Substitutions in an antibody Fv modelled against a DUF3568 domain-containing protein

The target was a DUF3568 domain-containing protein from Flavobacteriaceae, possibly a single domain of it. The site comprised β-strands and their adjoining loops. All structures and binding changes described here came from computational modelling, and none was measured.

Target sequence: MMVAVSCSTTNSIVPSKYETVSSTTIDNDEYSSIYQILKSNFDDFPEKSNRKINYEKHNEDYSFQIRLKKNHFKMKYSSDKGYNDKINSIKSKIENIVK

Starting Fv: VH: QVQLVQSGAEVKKPGSSVKVSCKASGGTIRIRLISWVRQAPGQGLEWMGWIDPSFGKANYAQKFQGRVIITADESSNTAYMELNSLKSEDTAVYYCAKFGSYYEYISGETKEEYEAIWGQGTMVTVSS VL: DIVLTQTPLSLPVSLGDQASISCRSSQSVVDSDGNNMLHWYLQKPGQSPKLLIYKASNRASGVPDRFSGSGSGTDFTLKISRVEAEDLGVYFCSQVDENARYTFGAGTKLELK

In silico complex, binder last:
């Protein structure tokens, strides 16, 4: 998923210029690998459970949402400024897992 | 250049509600988070909450939880703050604001800067 | 919630004086990336606040170099090397946490003796 930087002079609404949405089916090994990546990168990432993990981060630079369950992974990202280096690194690691 | 333009002053009775609008315009318009901050006469600033329109998510300061509703209309690039069950203590100037980093292209380079864009403020007076 | 305590609340000065304003937070304002998420604003009567310093020590665009910010963790200082008439007003520190929740100090009124 790709969102280009825009230097627009229009007055039309553009909520954010840098957005990514990823959604994919995963197996148990992929689930465990994704969880470890997320837990190691976010101090407040939830502990494992049998329930769906919903994790959101809304700070000055970006908005980030993770939905993780045993058979499914979804990630949503938005920023006015660009792709955050930490988030982009996490995205790449996860993409390498799920191919 | 982004500007935040708010609706006009309002006079309200105790127990009623007010809904203040904040429209973003000009330049490259980017609204990820819009905050609301109020200031009673001669007093300091109080953050009330923010809205993230793309995620349909609002976050409220504990003091206002249950009385404030912050919404947005992406099609009109407008955020709204509604404060219910008004009391005389709610007399204040209400600001919308956008905070955070942004970038500029200068001589083929991207330079990161920080912005704090405030609306002009909306005076809400609560009196009998 | 994080509490920001500004001292002094009123700072009488003569033009040309140095001025120093303190902001203490009840908790560290360092985010997970190591940034001190503490900002300074000037508000003149009848105006919206204007950003002076962001992330403890960075001057906002167009802010004169007589303004400087310093500090880390919980203790922060705003200094004005030579006060000019346009610098009079109320100074606020603010902090933002990792959930974009803000708090503000009570303000310091910089005024003529």

Numbering is sequential along each chain. H: and L: mark the antibody's heavy and light chains, and unprefixed residues belong to the target. The starting Fv, which served as the first running best, met the stretch from Lys57 to Gln65 and residues between Lys76 and Lys81.

1. H:K98P and H:Y105F in CDR-H3, with L:V96A in CDR-L3, made predicted binding far weaker. H:Lys98 had formed a salt bridge with Asp80 and L:Val96 had rested against Glu60, while H:Tyr105 had no consistent partner. The variant could not be placed reliably. Proline removes the charge and restricts the backbone, but its share of the loss was not isolated.

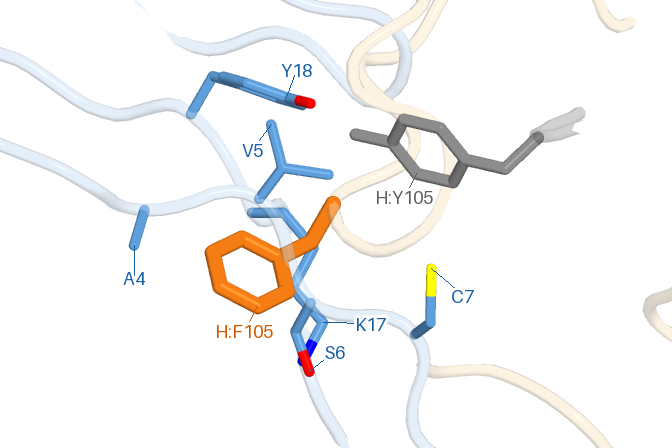
H:Y105F overlaid on the earlier pose near Cys7, Lys17 and Tyr18, with the old side chain gray, the new one orange and target residues blue. Only one of the repeated predictions is pictured each time, with dashes for its possible hydrogen bonds; the description keeps to bonds found in a majority of the models.

2. With H:F99Y in CDR-H3, the design ranked worse. Both rings only grazed Glu60, although the Fv settled differently and L:Met37 gained contact with that residue. These contacts did not explain the cost of the added hydroxyl.

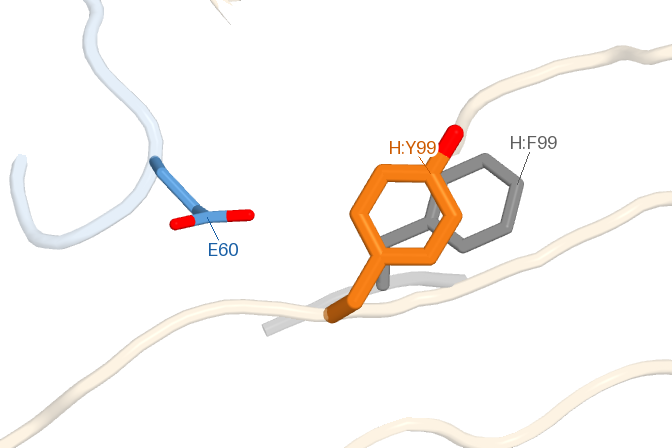
H:F99Y beside Glu60.

3. L:Y102R in CDR-L3 was expected to enhance affinity and became the running best. The tyrosine had lain against Glu60 and hydrogen-bonded to it. Arginine formed a salt bridge instead, probably suiting the carboxylate better by pairing it with a positive charge. H:Ile29 also gained contact with Ser16.

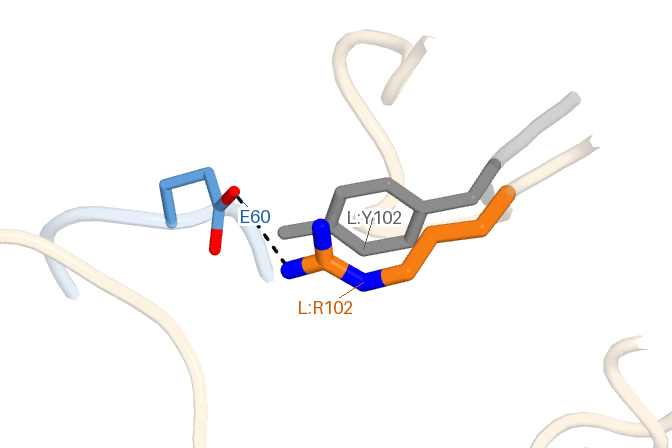
L:Y102R beside Glu60.

4. Predicted affinity was far lower after H:F55L in CDR-H2. The phenylalanine had covered His58, Ser63, Gln65, Lys76, Tyr77 and Ser78, and with leucine no dependable complex emerged. A flat ring probably spanned this strand surface better than a smaller, branched side chain could.

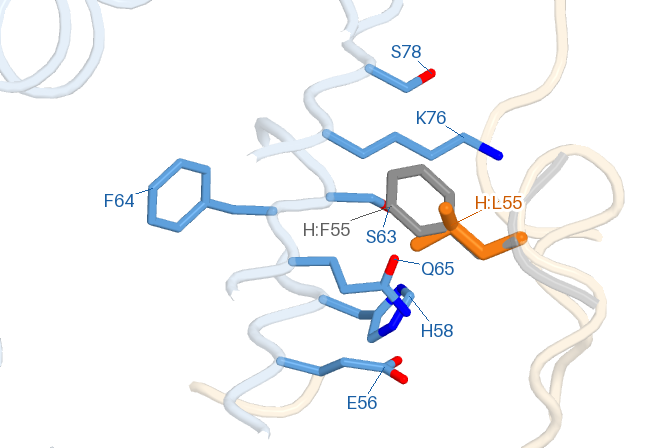
H:F55L overlaid on the earlier pose, with His58, Ser63, Gln65, Lys76 and Ser78.

5. H:F99M weakened predicted binding. The marginal contact with Glu60 disappeared, as did those of H:Ile29 with Ser16 and H:Phe55 with Tyr77. Since tyrosine also fared worse, H:Phe99 may have helped shape the binding loops despite scarcely reaching the target.

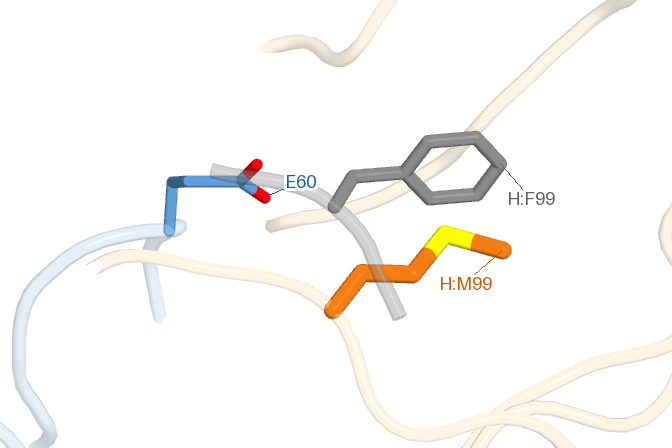
H:F99M beside Glu60.

6. Combining H:F55W, H:F99L and L:V96L was expected to reduce affinity greatly. The substitutions enlarged the ring on the strand surface and altered side chains bordering Glu60, and the binding mode became uncertain. Tryptophan may have been too bulky, but the effects could not be separated.

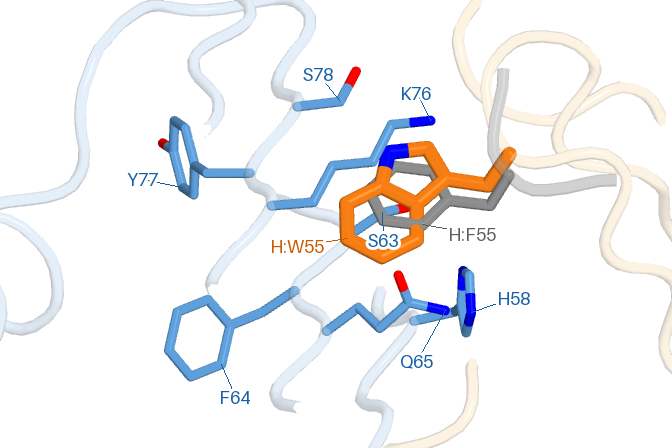
H:F55W overlaid on the earlier pose, with His58, Ser63, Gln65, Lys76 and Ser78.

7. The design carrying H:R30E, H:F55Y and L:R102Q ranked far worse. In CDR-H1, H:Arg30 had sat near the similarly charged Lys17, so glutamate might have relieved a repulsion. However, neutral glutamine could not keep the Glu60 salt bridge, and tyrosine added a hydroxyl to the closely surrounded ring. No reliable complex was available to apportion the loss.

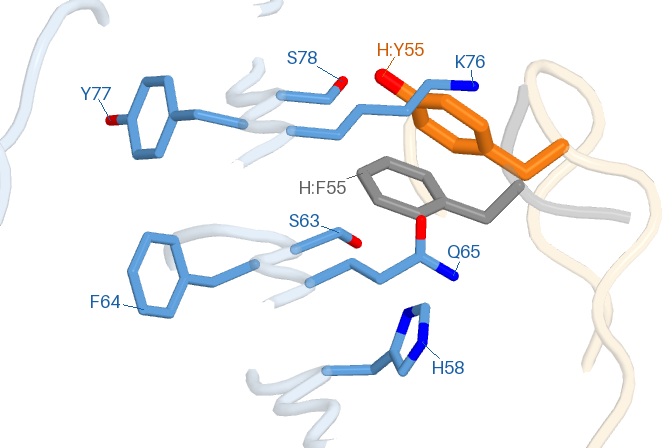
H:F55Y overlaid on the earlier pose, with His58, Ser63, Gln65, Lys76 and Ser78.

8. H:R32K, H:F55N and H:Y103H, spread over the heavy-chain CDRs, gave much lower predicted affinity. H:Arg32 had hydrogen-bonded to Ser63 and the backbones of Asn59, Glu60 and Tyr62, a network that lysine's single amino group would be unlikely to reproduce. Asparagine removed the ring from the strands, and histidine replaced a tyrosine lying against Lys81. The Fv's placement was unresolved, and any of these changes could have contributed.

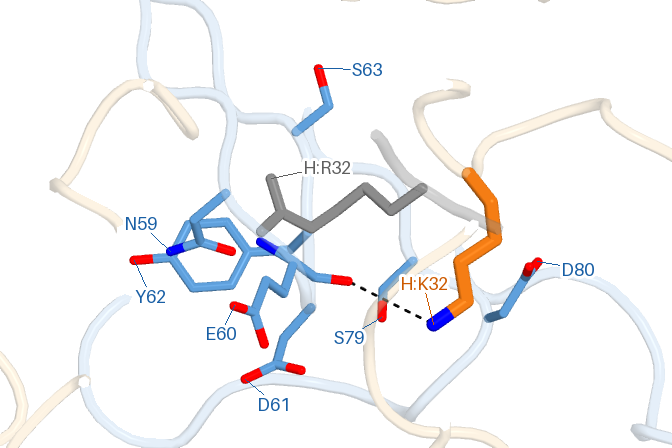
H:R32K with Asn59, Glu60, Tyr62, Ser63 and Asp80.

9. Predicted binding was far weaker with H:R32H, H:K98T and H:F99D, and no trustworthy arrangement was obtained. Histidine was probably too short for the arginine's network. Threonine removed a positive charge that had only just reached Asp80, and aspartate introduced a negative one near Glu60. None of these possible costs was isolated.

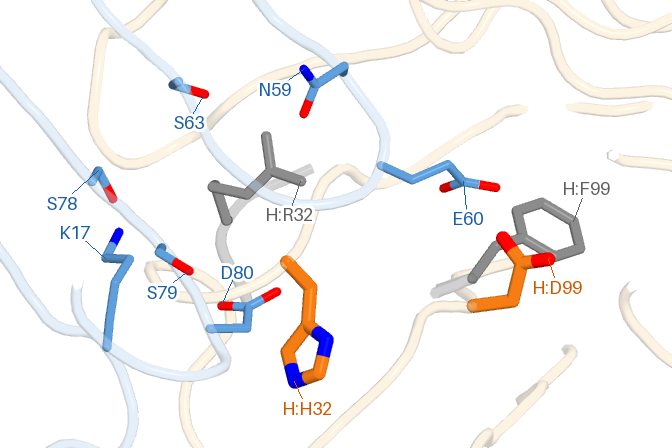
H:R32H and H:F99D overlaid on the earlier pose, with Asn59, Glu60, Ser63 and Asp80.

10. H:Y103D, H:E113K and H:Y114H, all in CDR-H3, ranked better and were carried forward in the running best. H:Tyr103 had simply leaned on Lys81. The aspartate kept that contact, met and hydrogen-bonded to Tyr18, and used its backbone to bond with Ser16 and the Asp80 backbone. H:Tyr102 also reached Asp80, while H:Ile29 left Ser16. Position 113 had no persistent partner before or after, and histidine gave up the H:Tyr114 hydrogen bond to Glu60. A small acidic residue plausibly suited the polar groups around Lys81, although it was not tested alone.

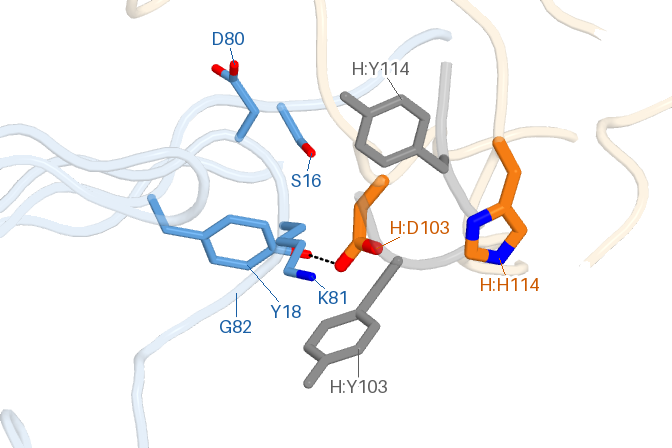
H:Y103D and H:Y114H with Ser16, Tyr18, Asp80 and Lys81, the old binder overlaid on the new pose.

11. H:I106L in CDR-H3 left predicted affinity essentially unchanged and was not retained. Leucine made fuller contact with Ile13 than isoleucine had, but this hydrophobic contact apparently added little.

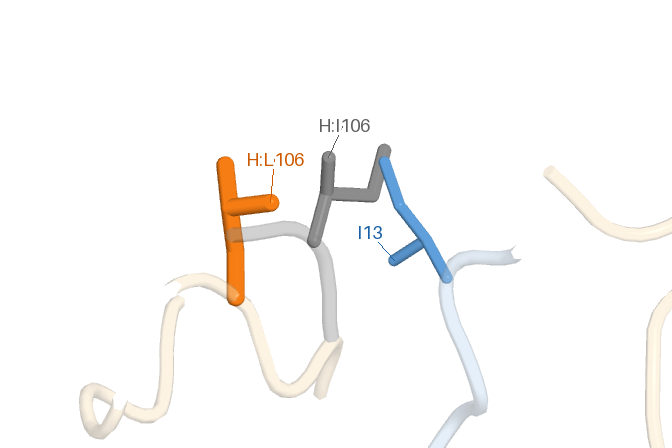
H:I106L beside Ile13.

12. Together, H:W50F and H:K57R in CDR-H2 and H:Y105T in CDR-H3 were expected to reduce affinity sharply. Phenylalanine preserved the contact with His58, whereas arginine left His58 for a salt bridge with Glu56. Position 105 lost the backbone hydrogen bond it had by then formed with Val14. The H:Asp52 bond to His58 and the L:Ala100 contact with Asn59 also disappeared. New contacts with Glu60, Asp61 and Lys81 apparently did not compensate.

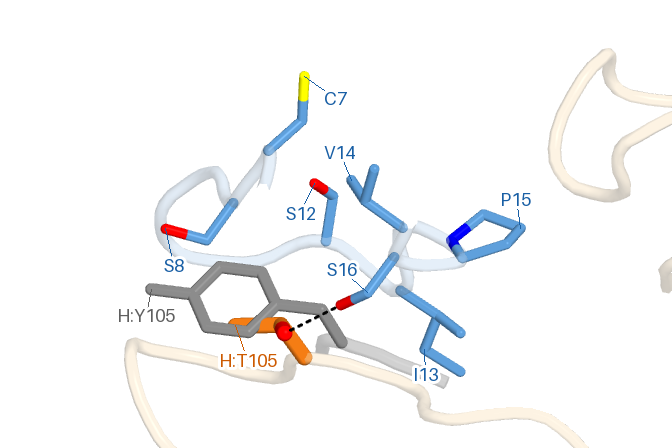
H:Y105T with Ile13, Val14, Pro15 and Ser16.

13. With H:S54N in CDR-H2, the design ranked about the same, and serine was kept. The side-chain hydrogen bond moved from Lys17 to Glu19 while the backbone bond to Lys76 persisted, suggesting an even exchange of polar partners.

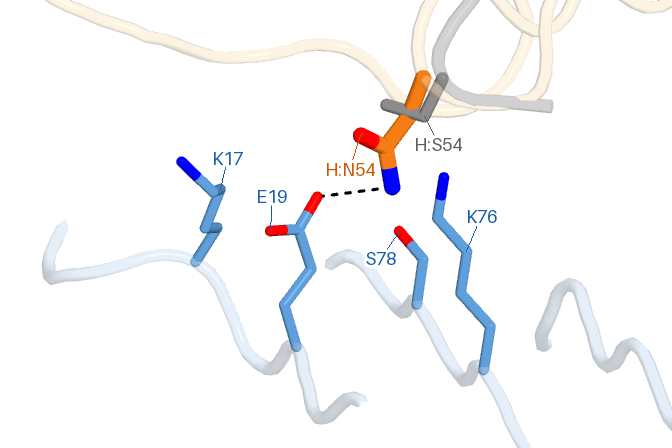
H:S54N with Lys17, Glu19 and Lys76.

14. H:F55L, now on the background of design 10, lowered predicted affinity. Of the ring's partners, leucine retained only Lys76. The Fv moved, losing the H:Asp52 bond to His58 and the H:Ser54 bond to Lys76. H:Arg30 traded Lys17 for Ser79 and Asp80, and H:Lys57 paired with Glu56. As in design 4, the ring appeared to help seat CDR-H2.

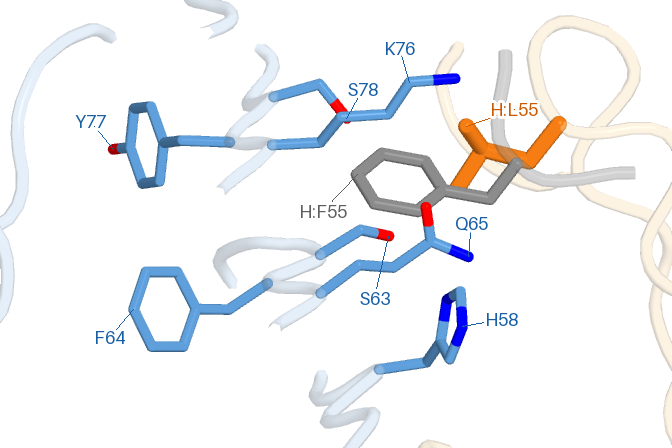
H:F55L with His58, Ser63, Gln65, Lys76 and Ser78.

15. Predicted binding was much the same after H:T28E and H:I29V in CDR-H1 and H:D52T in CDR-H2, so they were not adopted. Glutamate reached Lys17 where threonine had brushed Val14, and valine lost faint contacts with Val14 and Pro15. H:Thr52 stayed against His58 without the aspartate's hydrogen bonds to His58 and Ser63. The changes may have been individually minor or may have offset one another.

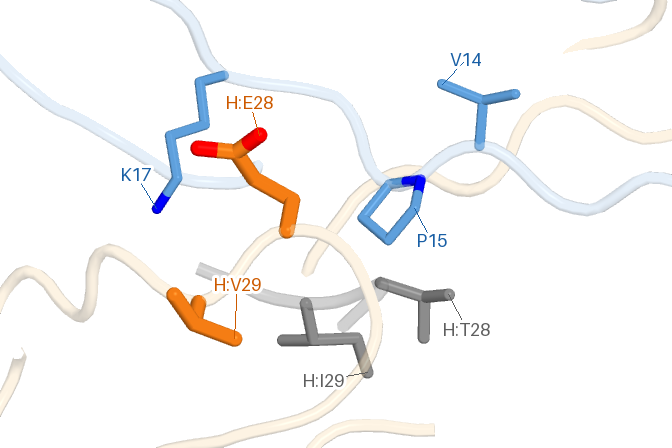
H:T28E and H:I29V with Val14, Pro15 and Lys17.

16. H:T28M in CDR-H1, with H:G100Y and H:Y102R in CDR-H3, ranked far worse. Methionine firmed up the contact with Val14, but H:Tyr100 only skimmed Glu60 and Lys81, and H:Arg102 lost the tyrosine's contact with Asp80. The Fv was displaced, and H:Asp103 lost its bonds to Tyr18 and Asp80. Salt bridges appeared from H:Arg32 to Asp80 and from H:Glu74 to Lys17. Replacing glycine with a large ring may have distorted CDR-H3, though this was not isolated.

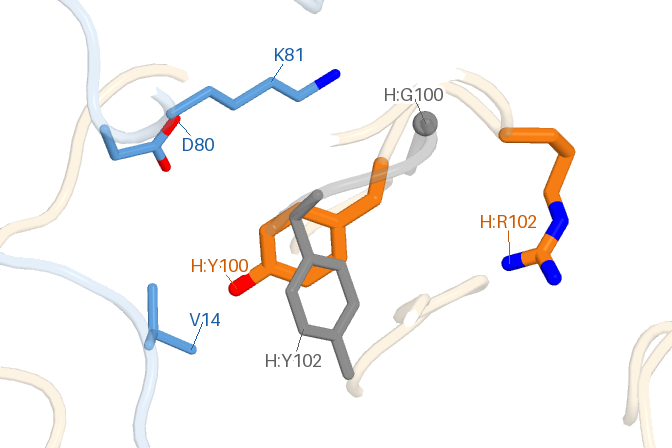
H:Y102R and H:G100Y with Val14, Asp80 and Lys81, the old binder overlaid on the new pose.

Design 10 was the best overall, carrying L:Y102R, H:Y103D, H:E113K and H:Y114H. It ranked far better than the starting Fv, and its interface was predicted with moderate confidence.

Final Fv: VH: QVQLVQSGAEVKKPGSSVKVSCKASGGTIRIRLISWVRQAPGQGLEWMGWIDPSFGKANYAQKFQGRVIITADESSNTAYMELNSLKSEDTAVYYCAKFGSYDEYISGETKEKHEAIWGQGTMVTVSS VL: DIVLTQTPLSLPVSLGDQASISCRSSQSVVDSDGNNMLHWYLQKPGQSPKLLIYKASNRASGVPDRFSGSGSGTDFTLKISRVEAEDLGVYFCSQVDENARRTFGAGTKLELK

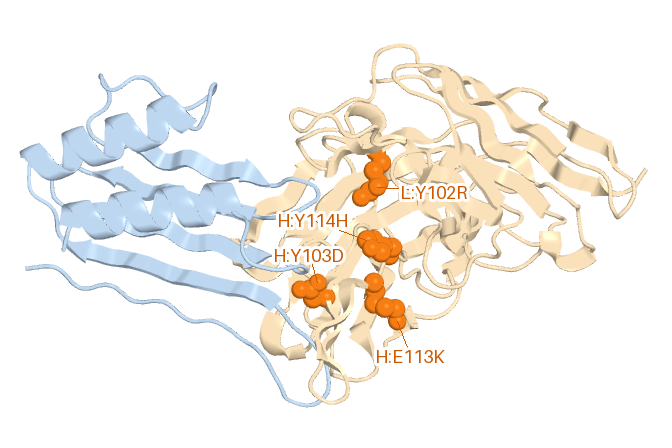
The final complex, with the target pale blue, the binder pale orange and side chains differing from the start as orange spheres.

For this target, the predictions favored a phenylalanine ring at H:55 across the strands between His58 and Ser78, and arginine at L:102 opposite Glu60. Single substitutions supported both, as well as keeping H:Phe99. Combined changes gave less direct support for arginine at H:32 to bond with the Asn59–Tyr62 backbone, and for a small acidic residue at H:103 beside Tyr18 and Lys81. The best model also kept H:Trp50 and H:Lys57 against His58, H:Lys98 paired with Asp80, and the H:Tyr105 backbone bonded to Val14. Conservative changes at H:54 and H:106 were tolerated. The predictions argued against losing the H:55 ring and, more tentatively, against adding bulk at H:100 or gaining new salt bridges at the expense of the hydrogen bonds around His58 and H:Asp103.